A minibinder against a bacterial response regulator

A methionine sat in the middle of the site, on a target helix that also presented leucines and acidic side chains, next to a loop carrying a tryptophan. The target was a bacterial response regulator, and the binder a helical miniprotein of 86 residues.

Target sequence: MDGFIHVRLDKSTLMIEPKLPDMPPSVLLVEDEPALREMITMLLEDLGAAVTALATADEGIAMLRLQPWSLVITDVRTPGVSTGLNLAWIARKELPDTDVIVSSGYHPEMSEALPQGIHFLQKPWPLERFIECVKPYLMQDVDQRPAA

Starting binder: SSRRRRRIRRRMIEEVLRILRKLGFSPRSVRLIRRFLERRAGGDVSPDELLETAFRLLRNFGNPDTREILFELLFALMEKYREEEE

Computed backbone of the complex, before any changes:
């Protein structure tokens, strides 16, 4: 039982990483159904994420390079020119530290064509399965200290 | 009639949640769906739009084993409340 307090002389402000508060994990969400987009946003925020929610993969691709992302969640098919698969491949190529979940009602065979590091989530999915799927990418070794 | 519409929306939400519980949705799922529906009910969304929104959400969140019965029950609710909202 150590009652000693060690006072360290710390002159690292010039050379060492700053002691900033942890930023919430950032999630880029692409979902074209407005009600589902809002619901998933609420869920992700309850899990501690900062969410950018967009209707189309075209918008997602435009946003992808504007900031770092902890997680990208996208439908495969959205209105416009690009698909969620295009978004996922671009993220894998250009943002190797960003995890990607692709959600689709299509056959599991499509998931075999995805690059390593992309998780496939087939619709429909129970809400708990969605939570289990996303939580590992939102729980980045962060202390469990409440924000209050 | 604004008060009447709020009562109808509240009753509808409780009926949706009762169906979800009977079909085995977890308490967490039920609480999240309640919060979502109540938030929309605070706006200018009609009961018919709330039920359609619930239908669309649950098509994507539904348990595959109970999806068909869930849709049948939600559709019956849509017809019931469409008639009352008239």
């Amino acid at each position: 039982m150590d009652g000693f307090i060690h006072v360290r002389l710390d002159k690292s402000t010039l050379m060492i990483e700053p002691k900033l508060p942890d930023m919430p994990p950032s999630v880029l969400l692409v979902e074209d159904e407005p009600a589902l987009r809002e619901m998933i946003t609420m869920l992700l925020e309850d899990l501690g994420a900062a969410v950018t929610a967009l209707a189309t993969a075209d918008e997602g691709i435009a946003m992808l390079r504007l900031q770092p992302w902890s997680l990208v969640i996208t439908d495969v098919r959205t209105p416009g020119v690009s698909t969620g698969l295009n978004l996922a491949w671009i993220a894998r190529k250009e943002l190797p530290d960003t995890d990607v979940i692709v959600s689709s009602g299509y056959h599991p065979e499509m998931s075999e064509a995805l690059p390593q590091g992309i998780h496939f989530l087939q619709k429909p999915w129970p809400l708990e399965r969605f939570i289990e799927c996303v939580k590992p990418y939102l729980m980045q070794d962060v202390d469990q200290r409440p924000a209050a | 009639s604004s008060r009447r519409r709020r009562r109808i929306r509240r009753r509808m939400i409780e009926e949706v949640l009762r169906i979800l519980r009977k079909l085995g949705f977890s308490p967490r799922s039920v609480r999240l769906i309640r919060r979502f529906l109540e938030r929309r009910a605070g706006g200018d969304v009609s009961p018919d739009e709330l039920l359609e929104t619930a239908f669309r959400l649950l098509r994507n969140f539904g348990n595959p084993d109970t999806r068909e019965i869930l849709f049948e029950l939600l559709f019956a609710l849509m017809e019931k409340y469409r008639e009352e909202e008239e």

All structures and outcomes here were computed, and real binding may differ from these predictions. Each mutant was made in the binder and compared with the baseline, the best design up to that point.

1. With arginine 59 to glutamine and phenylalanine 61 to asparagine, the binder was predicted to hold the target far more loosely. Phe61 had rested against the target's Leu36, Met39, Trp125 and Leu127, while Arg59 only grazed its Pro124. The mutant could not be placed reliably. A small polar amide seemed a poor replacement for a ring in so hydrophobic a patch, although the two substitutions were not separated.

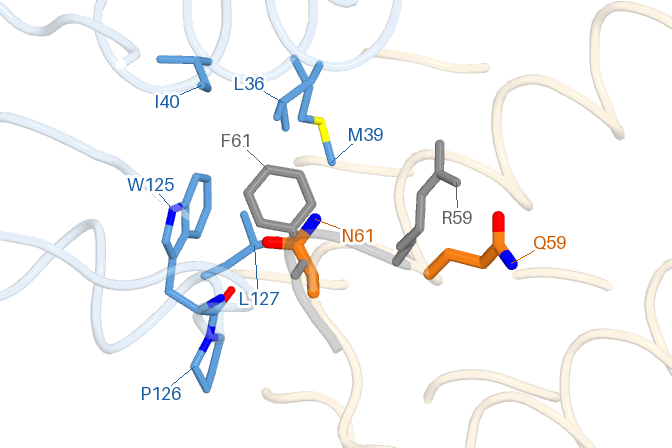
Phenylalanine 61 to asparagine and arginine 59 to glutamine near the target's Leu36, Met39, Trp125 and Leu127, with old side chains gray, new ones orange and target residues blue. Only one of the repeated predictions is pictured each time, with dashes for its possible hydrogen bonds; the text goes by what most predictions agree on, which may be fewer bonds.

2. When phenylalanine 61 to tyrosine was made alone, binding was expected to be much poorer, and no dependable complex emerged. The only addition was a hydroxyl. I inferred that the patch between the target's Met39 and Trp125 lacked either room for it or a partner to replace the water it would shed.

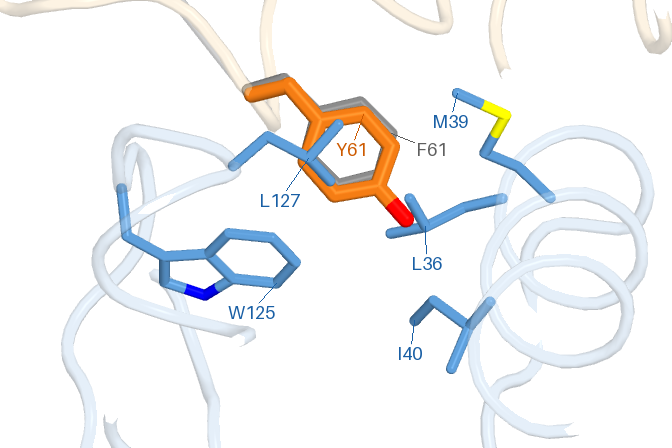
Phenylalanine 61 to tyrosine among the target's Leu36, Met39, Ile40, Trp125 and Leu127.

3. Arginine 59 to tyrosine with asparagine 60 to serine was computed to be unfavorable. Tyr59 brushed the target's Pro124 as arginine had, and Ser60 kept both the packing on its Leu36 and the main-chain hydrogen bond to its Trp125. These unchanged contacts did not explain the loss.

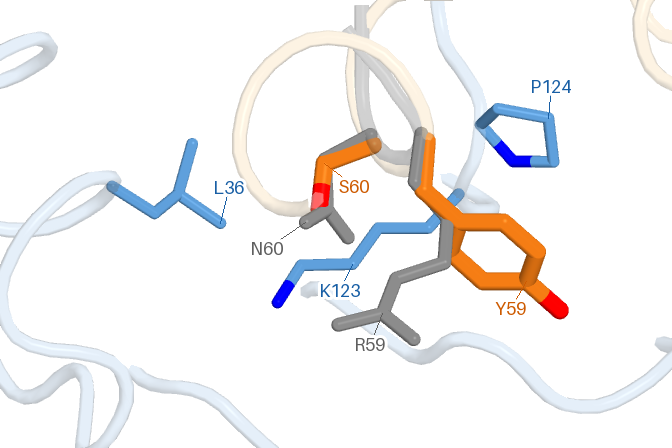
Asparagine 60 to serine and arginine 59 to tyrosine beside the target's Leu36, Lys123 and Pro124.

4. Introduced into the baseline, arginine 39 to tryptophan produced a large loss in predicted binding. The arginine had lain against the target's Met42, near its Glu38, and the mutant had no convincing bound position. A flexible, charged chain probably suited this partly acidic surface better than a broad, rigid ring.

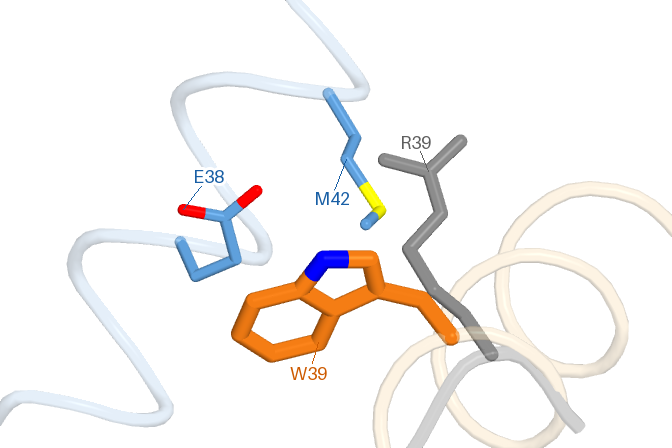
Arginine 39 to tryptophan next to the target's Glu38 and Met42.

5. With leucine 57 to valine, predicted binding went up. Leucine had packed against the target's Leu36 and Met39; valine kept both and also met its Ala35. The shorter, branched side chain may have let the helices nest more closely. This mutant became the baseline.

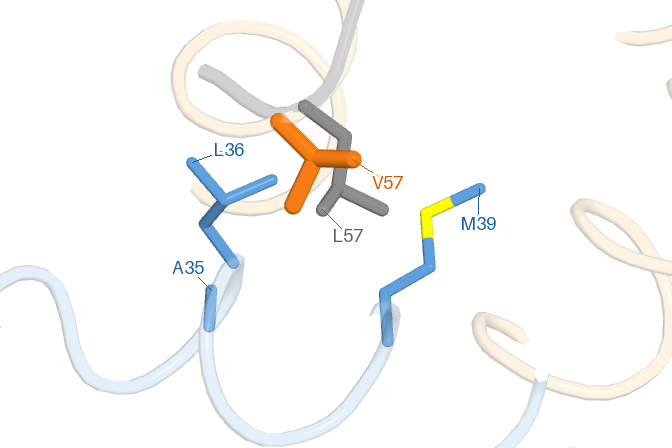
Leucine 57 to valine against the target's Ala35, Leu36 and Met39.

6. Arginine 35 to lysine with arginine 56 to tyrosine amounted to a large predicted setback. Lys35 still lay on the target's Met42 but lost the salt bridge to its Asp46, and Tyr56 gave up both packing and charge pairing with its Glu33. The binder's Arg28 left the target's Glu128 and Ile131 and, along with the binder's Arg31, paired with Asp46 instead. The interface appeared to have shifted, and neither substitution could be blamed alone.

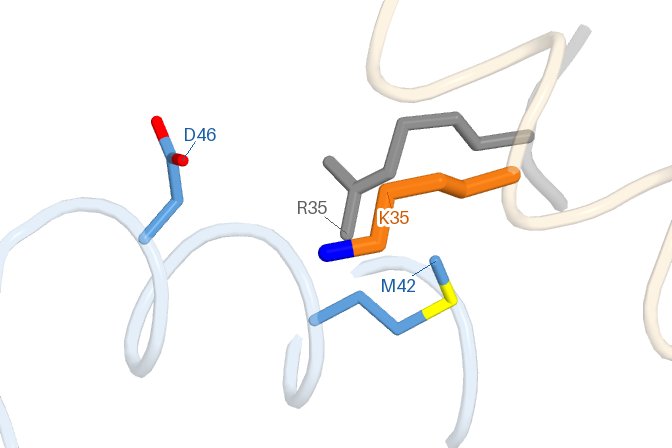
Arginine 35 to lysine beside the target's Met42 and Asp46.

7. With asparagine 60 to glutamine, the binder was modelled to hold the target about as well as the baseline did. The longer amide kept the contact with the target's Leu36 and the main-chain bond to its Trp125, and added packing on Lys123, Pro124 and Trp125. Elsewhere, the binder's Ser29 and Val57 slipped off the target's Leu127 and Leu36, respectively, perhaps offsetting the gains. Asn60 was retained.

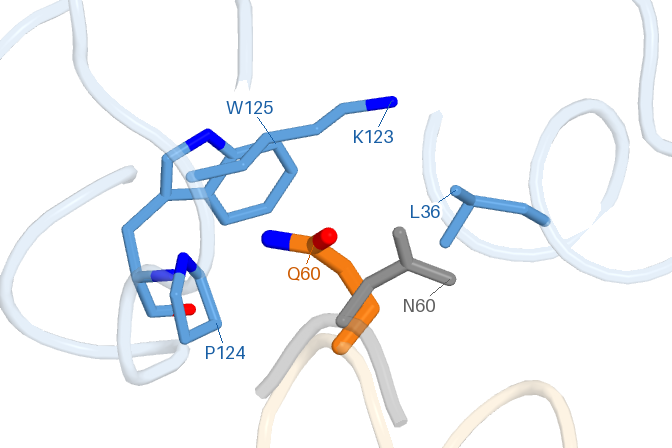
Asparagine 60 to glutamine near the target's Leu36, Lys123, Pro124 and Trp125.

8. When arginine 35 to tyrosine and arginine 39 to tyrosine were made together, binding was expected to be far poorer. Both arginines had lain across the target's Met42, and Arg35 had paired with its Asp46. No trustworthy complex remained. Tyrosine could offer a nonpolar face but no positive charge, which plausibly mattered on this acidic flank.

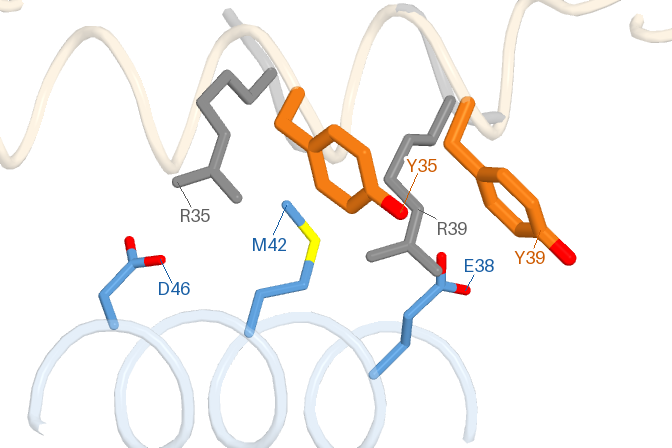
Arginines 35 and 39 to tyrosine, laid onto the earlier design's pose, with the target's Glu38, Met42 and Asp46.

9. Phenylalanine 36 to asparagine with arginine 67 to lysine was computed to be strongly unfavorable. Phe36 had covered the target's Ala35, Glu38, Met39 and Met42, whereas Arg67 met only its Pro124. The mutant's placement was uncertain. Losing the broad ring was the likelier cause, though the pair did not establish that.

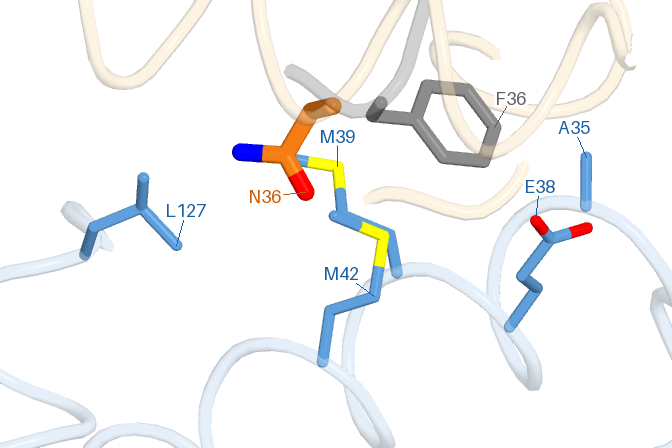
Phenylalanine 36 to asparagine, laid onto the earlier design's pose, near the target's Ala35, Glu38, Met39 and Met42.

10. In the baseline, serine 26 to arginine produced a loss in predicted binding. From a binder loop, the serine had hydrogen-bonded to the target's Glu128. Arginine merely leaned on that glutamate and formed no salt bridge. A short, well-placed hydroxyl was apparently worth more here than an opposite charge.

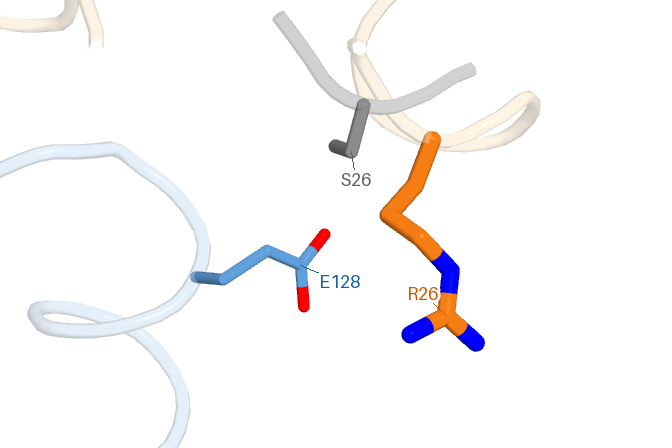
Serine 26 to arginine beside the target's Glu128.

11. With phenylalanine 36 to isoleucine and phenylalanine 61 to tyrosine, predicted binding went down sharply. Both original rings had pressed on the target's Met39, and no reliable arrangement was found without them. Tyr61 alone had done comparable damage in the starting design, so this said little about Ile36.

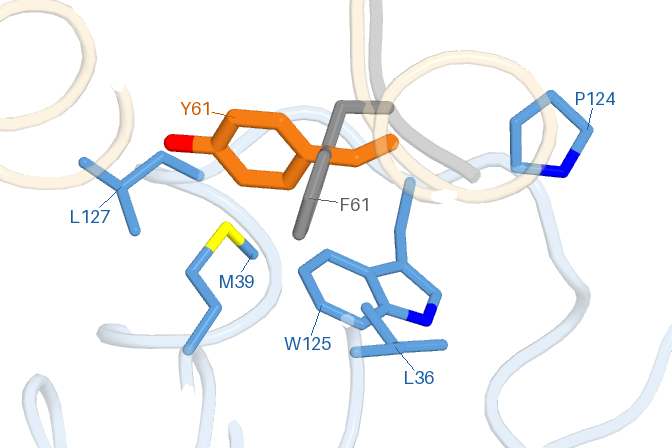
Phenylalanine 61 to tyrosine near the target's Leu36, Met39, Pro124, Trp125 and Leu127.

12. Phenylalanine 36 to isoleucine, on its own, was a predicted setback. Isoleucine still met the target's Glu38, Met39 and Met42 but no longer reached its Ala35. The binder's Leu32 also came off the target's Met42, and its Ile33 off Met39, despite new polar contacts nearby. Hydrophobicity alone seemed insufficient; the breadth of the ring probably helped seat the whole helix.

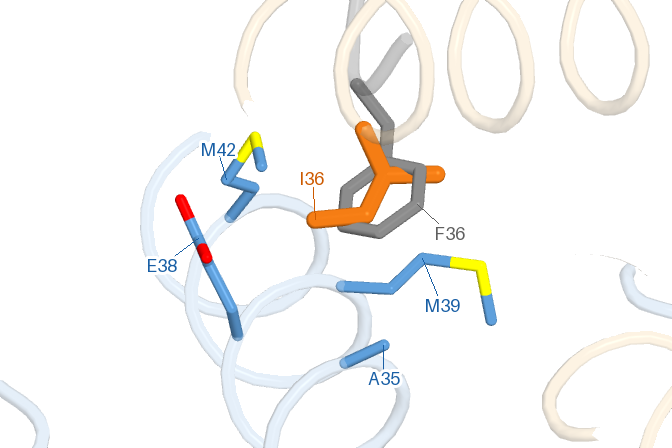
Phenylalanine 36 to isoleucine over the target's Ala35, Glu38, Met39 and Met42.

13. Carrying serine 29 to leucine and leucine 32 to asparagine, the binder was predicted to hold the target far more loosely. Ser29 had touched the target's Leu127, and Leu32 had fitted among its Met39, Met42, Leu43 and Leu127. The mutant found no credible docking position. I suspected the polar amide in that greasy hollow, but crowding by Leu29 could also have contributed.

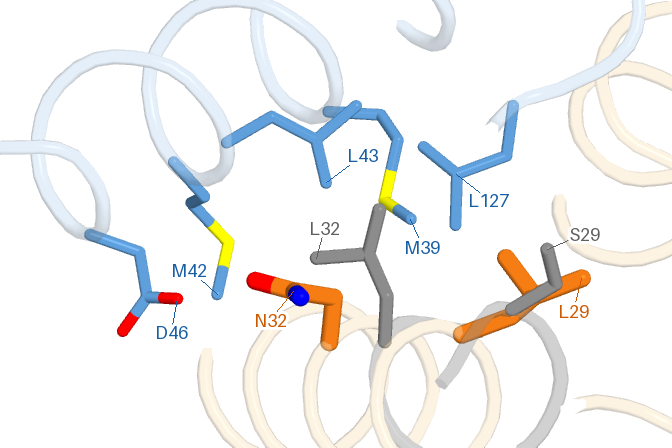
Leucine 32 to asparagine and serine 29 to leucine near the target's Met39, Met42, Leu43, Asp46 and Leu127.

14. When valine 57 to methionine and asparagine 60 to isoleucine were combined, binding was expected to be much poorer. Met57 met the same target residues as valine, and Ile60 added packing on the target's Trp125, while the binder's Arg56 lost its packing on the target's Glu33. The contacts hardly accounted for so large a drop. A preference for a short side chain at 57 would have fitted the earlier leucine result, but was not isolated here.

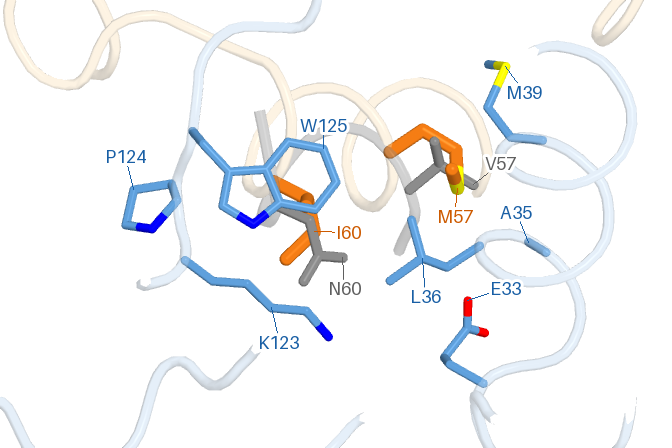
Valine 57 to methionine and asparagine 60 to isoleucine near the target's Ala35, Leu36, Met39 and Trp125.

15. Arginine 59 to lysine with arginine 67 to asparagine had essentially no computed effect. Lys59 skimmed the target's Pro124 as before, and Asn67 kept only a glancing touch where arginine had packed on that proline. Both positions appeared peripheral, and the baseline was kept.

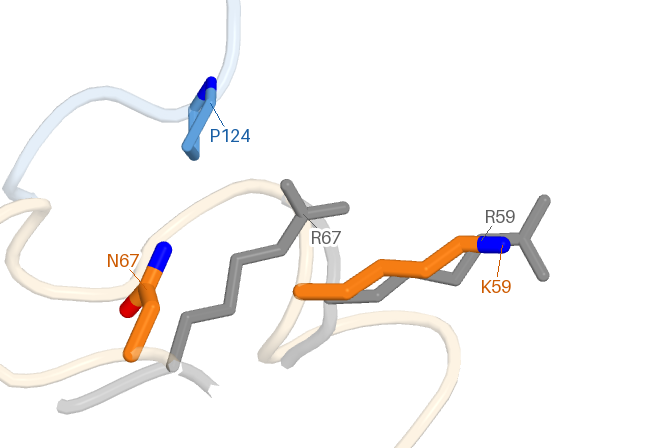
Arginine 59 to lysine and arginine 67 to asparagine beside the target's Pro124.

16. Introduced together, serine 29 to glycine and arginine 39 to leucine produced a loss in predicted binding. Leu39 still lay on the target's Met42, but Gly29 scarcely reached its Leu127, and the binder's Arg28 lost its salt bridge to the target's Glu128. A new main-chain bond from the binder's Phe61 to Leu127 did not compensate. Glycine may have loosened the helix, or the missing charge at 39 may have mattered.

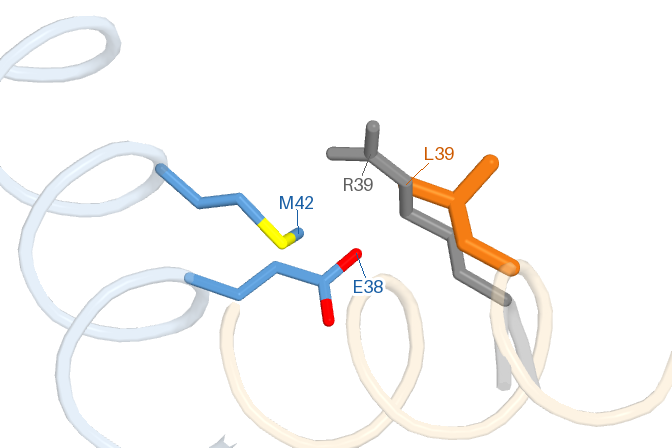
Arginine 39 to leucine next to the target's Glu38 and Met42.

17. With arginine 56 to valine, predicted binding stayed about where it was. Valine still packed against the target's Glu33 but could not form the salt bridge, which therefore seemed dispensable. That cast more suspicion on Lys35 in the sixth mutant, although tyrosine at 56 need not have behaved like valine. Arg56 stayed in the baseline.

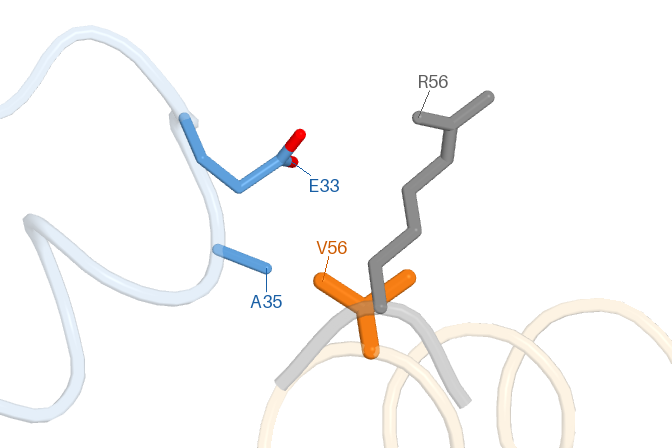
Arginine 56 to valine beside the target's Glu33 and Ala35.

18. Isoleucine 33 to phenylalanine with asparagine 60 to valine amounted to a predicted improvement. Phe33 lay on the target's Met39, as isoleucine had. Val60 preserved the contact with the target's Leu36 and the main-chain bond to its Trp125, and added packing on Lys123 and Trp125. Broader nonpolar coverage was a plausible reason, but isoleucine at 60 had also reached Trp125 in a mutant that fared poorly, and neither substitution was tested alone. Both were carried forward.

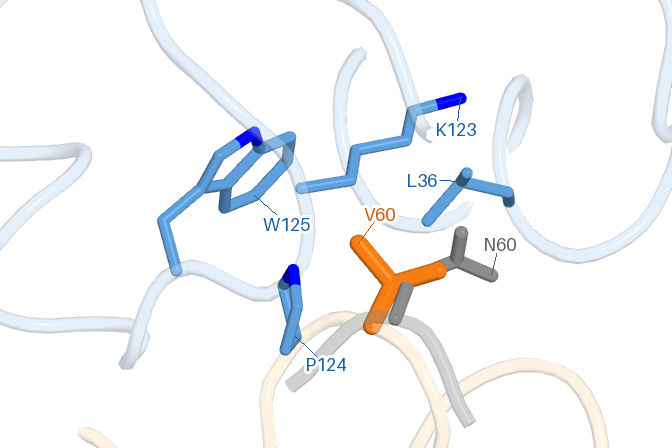
Asparagine 60 to valine against the target's Leu36, Lys123, Pro124 and Trp125.

That last mutant was the best overall, combining Phe33, Val57 and Val60. It was predicted to bind far better than the starting design, with a confidently modelled interface.

Final binder: SSRRRRRIRRRMIEEVLRILRKLGFSPRSVRLFRRFLERRAGGDVSPDELLETAFRVLRVFGNPDTREILFELLFALMEKYREEEE

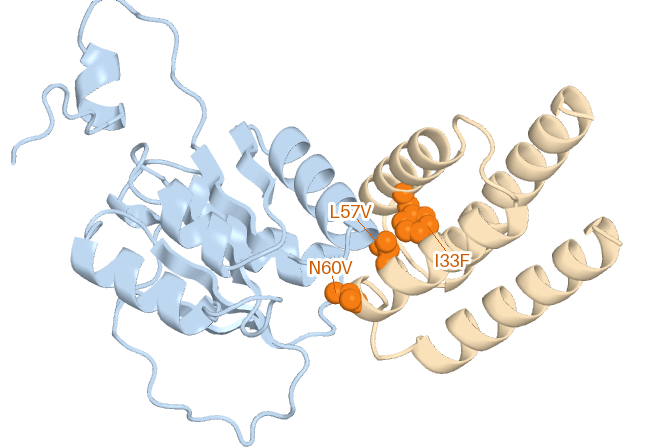
The final complex, with the target pale blue, the binder pale orange and the substituted side chains as orange spheres.

The predictions favored a close-fitting hydrophobic core around the target's Met39, supplied by the binder's Leu32, Phe33, Phe36, Val57 and Phe61. Position 61 called for phenylalanine without a hydroxyl, position 36 for a broad ring over isoleucine, and position 57 for compact valine over leucine. Leu32 and Phe33 were supported only by paired substitutions. Position 60 kept its main-chain bond to the target's Trp125 with varied side chains, and valine there did well alongside Phe33.

Around that core, the models favored polar partners for the acidic rim: the binder's Ser26 for the target's Glu128, and probably arginines at 35 and 39, lying across its Met42 with Arg35 reaching Asp46. The binder's Arg28 and Arg40 also paired with the target's Glu128 and Glu38, but were never substituted. Positions 56, 59 and 67 tolerated some change. The things to avoid, on these predictions, were polar groups in the core, a long side chain in place of Ser26, and bulky aromatics in place of the arginines over the target's Met42.